Side-chain swaps in a minibinder against a cyanobacterial DUF3143 protein

The binder covers a patch of helix and neighbouring loops on its target, a DUF3143 domain-containing protein from Cyanobacteriota. Tyrosines, prolines and aliphatic side chains lie there among several acidic residues.

The target sequence is: MTLLPTDDTPLYNHPLPEIEQWLTSMGCQQDESELHCWHITKPDWRAEVCLDIEELTVRYHPTNDSASADNVRGSGDRSIFRTFKYSLSRQDIENAVFAGP

The starting minibinder, 94 residues long, is: SSEEEERLFDFKKMVEELGVKLSPKLEKEVDKKSKELKKIMEKLYGKLSEEAEQRYRNNFEWLLTEYKEFKDEELFFKYLERYVETLKKAAEKQ

The binder meets this surface mainly through helices 4 and 5 and the loop before helix 4. All structures and binding changes described here come from computation, and none has been measured. Each mutant is built on, and compared with, the best design so far, called the template.

The first mutant carries K47R and L48F in the loop, where K47 grazes target E54 and L48 grazes target I53 and E54. The pair is predicted to destabilize the complex. F48 settles against target I53, but binder R82 loses its hydrogen bond to target Q30; the contacts offer no clear cause.

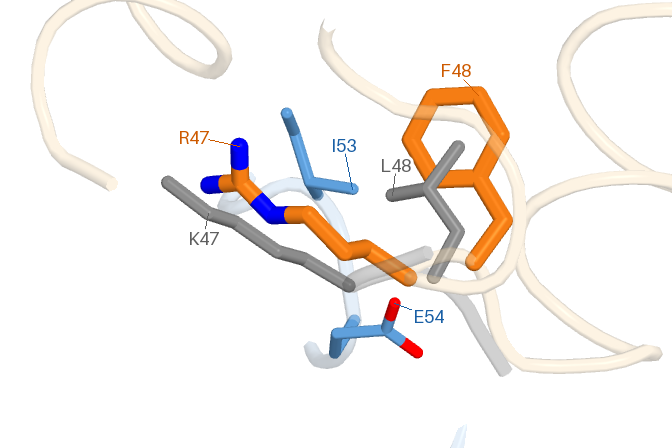
L48F and K47R are shown near target I53 and E54, with old side chains gray, new ones orange and target residues blue. These views use one predicted model apiece and draw its polar contacts as dashes; the description keeps to bonds found in a majority of the models.

E51M replaces a helix 4 glutamate that touches target Y12 and hydrogen-bonds to target S87, while R82A replaces a helix 5 arginine bonded to target E20 and Q30. Strong destabilization is predicted. M51 lies against target Y12 and Y86, but alanine cannot form the salt bridge to E20, a plausible source of the loss.

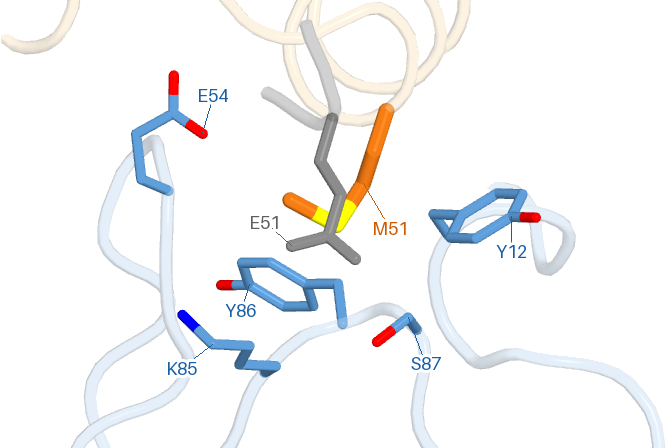
E51M is shown with target Y12, Y86 and S87.

E51D shortens the same glutamate, and K89R changes a helix 5 lysine resting on target L35 and H36. Together they are predicted to stabilize the complex, and this mutant becomes the template. D51 keeps the glutamate's contacts, R89 stays on target H36, and binder Y79 gains a hydrogen bond to target E20. That bond also appears in the first mutant, so it cannot alone explain the gain.

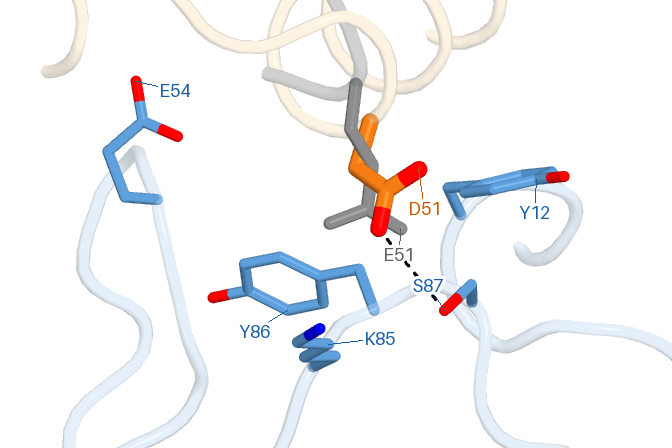
E51D is shown beside target Y12, Y86 and S87.

D51F and R82N replace the aspartate contacting target Y12 and S87 and the arginine now engaging target L16, E20 and L35. The complex is predicted to be greatly destabilized. F51 touches the same residues without a hydrogen bond, and N82 retains only a hydrogen bond to target E20. A short, neutral amide probably substitutes poorly for arginine's reach and charge.

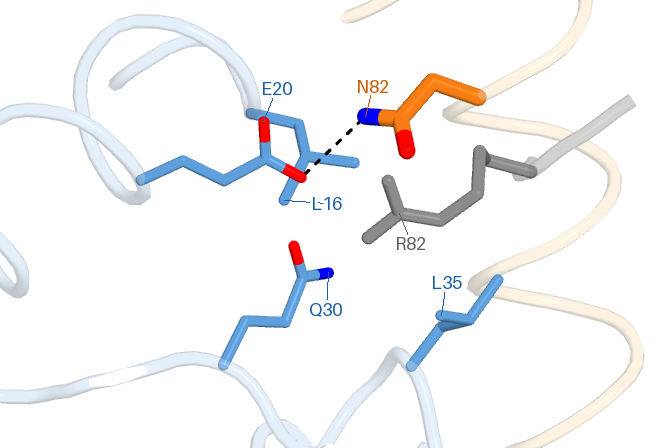
R82N is shown among target L16, E20, Q30 and L35.

The next mutant combines Q54K, W62Y, F77K and T86D. On helix 4, Q54 touches target Y12 and W62 covers target M1, P15 and P17; on helix 5, F77 has no lasting target contact and T86 grazes target I53. These swaps are predicted to stabilize the complex, and all pass into the template. K54 adds a hydrogen bond to target Y12, Y62 covers target T2 and both prolines, and binder L87 reaches target I53, while K77 and D86 make little or no contact. The added bond and packing may help, though no swap is isolated.

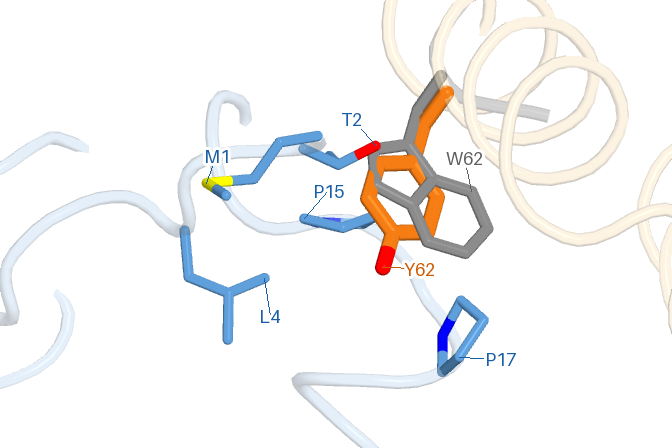
W62Y is shown with target M1, T2, P15 and P17.

F11L in helix 2 and F70N in helix 4 remove phenylalanines with no persistent target contact. The prediction is a destabilized complex. Neither replacement engages the target, but binder L48 and L87 leave target I53 as binder R55 and Y56 meet it, suggesting an indirect effect through the binder's own packing.

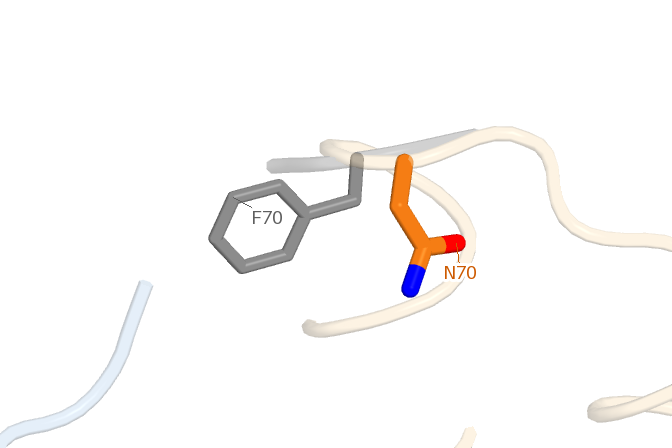
F70N is shown with no target residue near enough to draw.

L48F enlarges the loop leucine now resting on target I53, and N58D acidifies a helix 4 residue skimming target Y12 and N13. This combination is predicted to destabilize the complex severely. F48 stays on I53, D58 disengages, and binder A52 and K54 lose their packing on target I53 and Y12, respectively. Either loop crowding or extra negative charge near an acidic surface could be responsible.

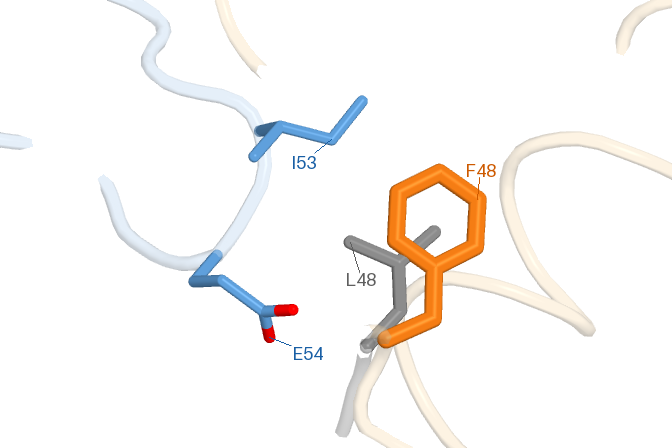
L48F is shown beside target I53 and E54.

K54M, R55F, E69W and Y79M come together. K54 hydrogen-bonds to target Y12, R55 lies against target Y12 and Y86, E69 on helix 4 is free of the target, and Y79 on helix 5 spans target L16, P17 and E20. A large destabilization is predicted. F55 adds contact with target I19, but M54 loses its hydrogen bond and M79 keeps only target L16. Nonpolar contact apparently fails to repay the lost hydrogen bonds and positive charges.

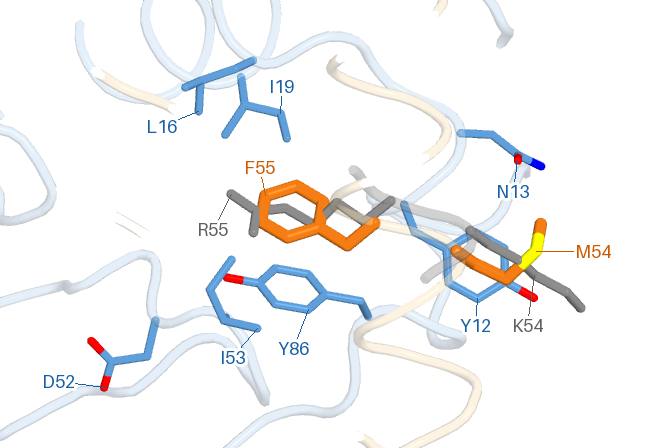
R55F and K54M are shown with target Y12, I19 and Y86.

Another mutant joins N59F, T65L, R82H and D86W. On helix 4, N59 hydrogen-bonds to the backbone of target L16 and T65 brushes target T2; R82 pairs with target E20, and D86 brushes target L16 and H36. The swaps are predicted to destabilize the complex greatly. No reliable binding arrangement emerges, perhaps because bulky rings arrive just as specific polar bonds are removed.

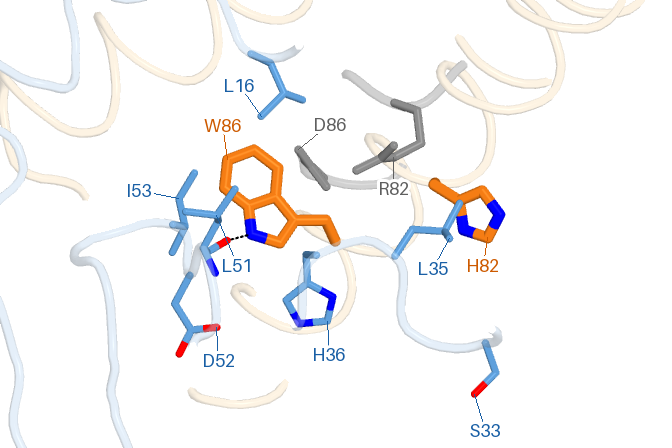
R82H and D86W are shown near target L16, L35 and H36.

L48A, A52S, R55E and E69D alter the leucine and helix 4 alanine lying on target I53, the arginine on target Y12 and Y86, and the unengaged E69. Predicted stability falls sharply, and the binder cannot be placed with confidence. Charge reversal near target D52 is a likely burden, as is thinner nonpolar cover for I53.

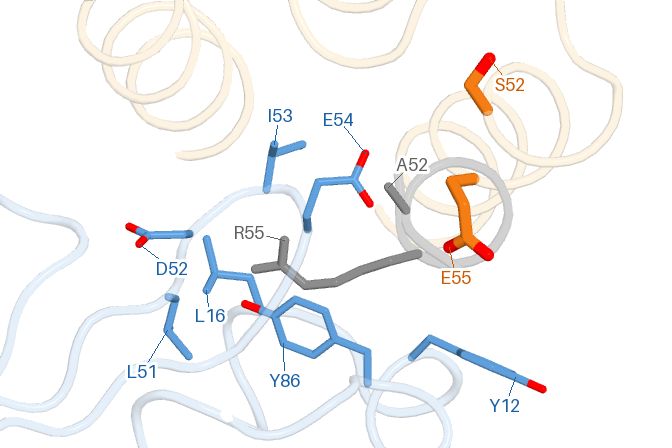
R55E and A52S are laid onto the template's pose near target Y12, D52, I53 and Y86.

D51E, K54H and R55D change residues that all touch target Y12, and E69D accompanies them away from the contact surface. The set is predicted to destabilize the complex heavily. Its geometry is too uncertain to assign contacts, but losing positive charge and adding a carboxylate plausibly suits this acidic patch poorly.

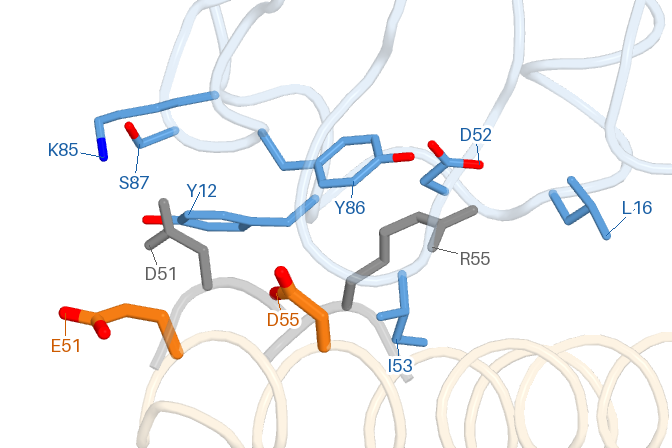
R55D and D51E are overlaid on the template's pose beside target Y12, D52, Y86 and S87.

E69T changes the same unengaged glutamate, while R89Q replaces the arginine lying on target H36. This mutant is predicted to be destabilized. Neither new residue holds a target contact, so the lost packing against the histidine is the likelier cause.

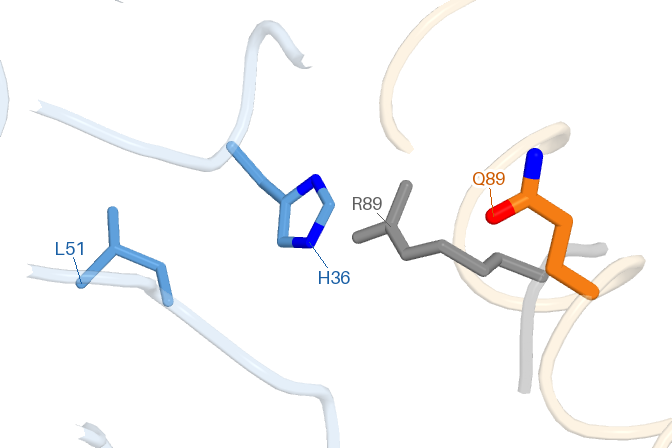
R89Q is shown with target H36 and L51.

S49L, E66Q, R82Y and R89K act across the interface. Loop residue S49 hydrogen-bonds to target E54 through backbone and side chain, E66 on helix 4 bonds to target T2, R82 pairs with target E20, and R89 touches target H36. Severe destabilization is predicted, with no dependable bound structure. Losing the serine hydroxyl and the salt bridge could loosen separate parts of the interface at once.

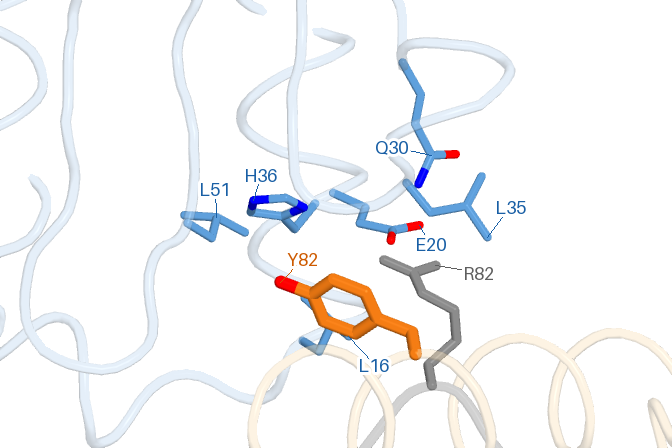
R82Y is shown among target L16, E20, L35 and H36.

D51G, N58F, Y62F and Y79W follow. D51 touches target Y12, N58 skims target Y12 and N13, Y62 covers target T2, P15 and P17, and Y79 hydrogen-bonds to target E20. The complex is predicted to be strongly destabilized. F58 spreads over target N13, H14 and P15, but G51 scarcely reaches Y12, F62 shifts to target L4 and P15, and W79 packs without the hydrogen bond. The missing hydroxyls may matter, and glycine may weaken the helix.

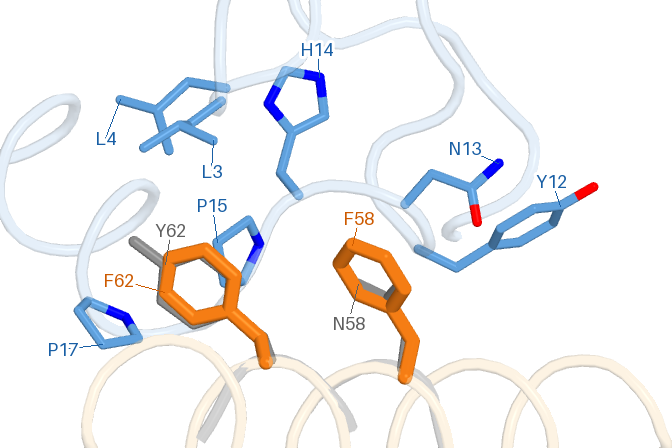
Y62F and N58F are shown with target L4, N13, H14, P15 and P17.

D51F and K54Y put rings in place of the aspartate touching target Y12 and the lysine hydrogen-bonded to it. They are predicted to destabilize the complex. Both rings lie against Y12, and Y54 bonds to target N13 instead. The charged pair may suit this site better. Since D51F costs less here than alongside R82N, that earlier loss probably owes something to R82N, although the templates differ.

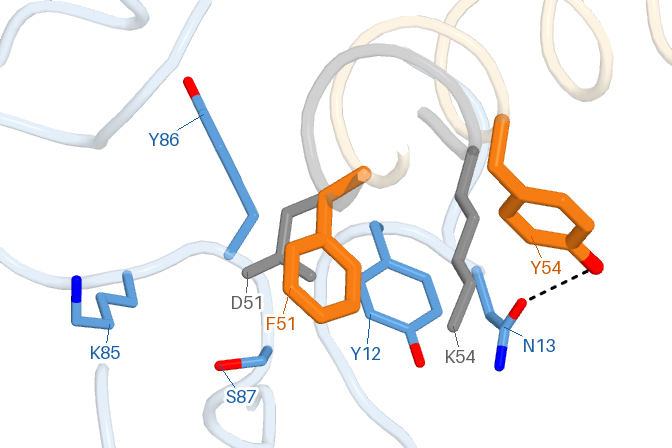
D51F and K54Y are shown beside target Y12, N13 and S87.

L48F, R55E, N59D and E69H alter the contacts with target I53, the target tyrosines and the target L16 backbone, along with the unengaged position 69. A steep loss of stability is predicted, and the binder's placement is unresolved. New carboxylates a helical turn apart would plausibly be costly to bury against this surface.

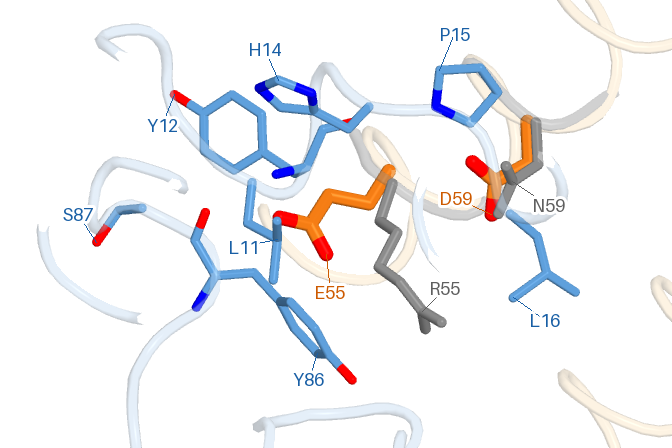
R55E and N59D are laid onto the template's pose near target Y12, P15, L16 and Y86.

S49D, D51E, A52S and Y79V replace the partners of target E54, Y12 and I53, respectively, and the tyrosine spanning target L16, P17 and E20. These swaps are predicted to destabilize the complex greatly. E51 still touches Y12, but D49 and V79 disengage and S52 makes only glancing contact. Aspartate probably repels target E54, and valine seems too short to stand in for tyrosine.

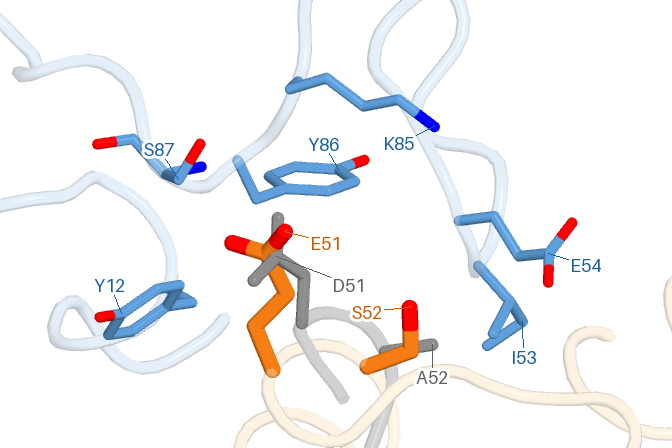
D51E and A52S are shown with target Y12, I53, E54 and S87.

R55P and Y62Q replace the arginine on target Y12 and Y86 and the ring over target T2, P15 and P17. The predicted result is a greatly destabilized complex, with no trustworthy binding geometry. Proline likely distorts helix 4 in addition to removing the arginine's contacts.

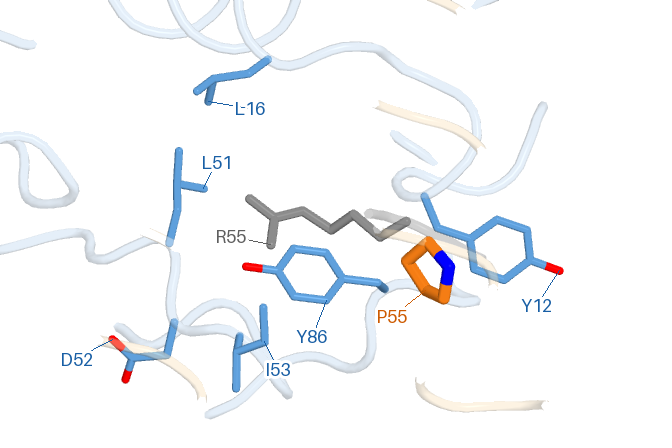
R55P is overlaid on the template's pose near target Y12, D52, I53 and Y86.

Y62Q, at the same site over the target prolines, is also paired with A90G, which trims a helix 5 alanine touching target I53. The pair is predicted to destabilize the complex. Q62 keeps only target P15 and G90 hardly reaches I53, losses that seem to outweigh a new salt bridge from binder K93 to target D52. The smaller penalty here implicates R55P in the preceding mutant.

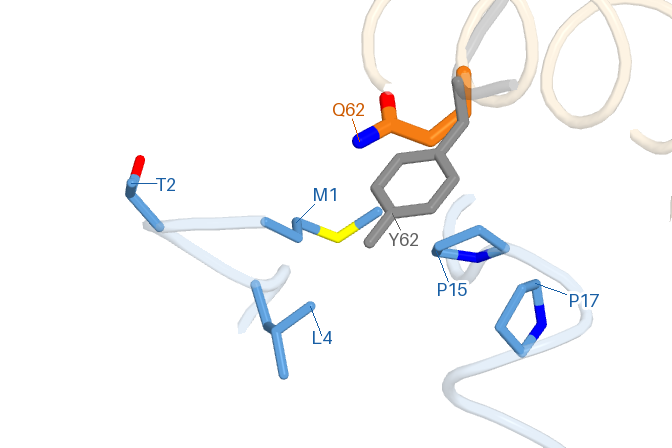
Y62Q is shown with target T2, P15 and P17.

The best design overall is the template carrying E51D, Q54K, W62Y, F77K, T86D and K89R. It is predicted to form a far more stable complex than the starting design, with a confidently modelled interface.

Its sequence is: SSEEEERLFDFKKMVEELGVKLSPKLEKEVDKKSKELKKIMEKLYGKLSEDAEKRYRNNFEYLLTEYKEFKDEELFKKYLERYVEDLKRAAEKQ

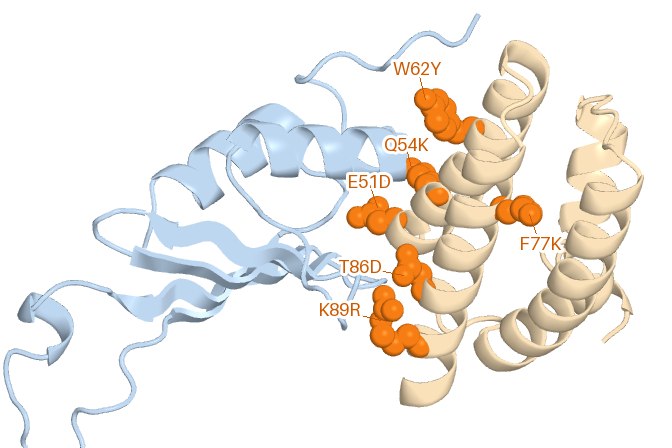
The whole final complex is shown with the target pale blue, the binder pale orange and side chains that differ from the start as orange spheres.

On binder helix 4, the predictions favor aspartate at 51, lysine at 54 and arginine at 55 around target Y12, asparagine at 59 to bond with the target L16 backbone, and tyrosine at 62 over target P15 and P17. On helix 5 they favor tyrosine at 79 and arginine at 82, which combine packing with polar bonds to target E20, and arginine at 89 against target H36. Binder L48, A52, L87 and A90 give target I53 compact nonpolar cover, while binder S49 hydrogen-bonds to target E54.

Because the swaps come in groups, these individual preferences remain inferences. The most consistent is to keep binder R55 and R82, since every mutant replacing either is predicted to be far less stable. The predictions also disfavor acidic residues at binder positions 49, 55, 58 and 59, phenylalanine at 48, proline or glycine within the contacting helices, and nonpolar bulk gained at the expense of a hydrogen bond or salt bridge.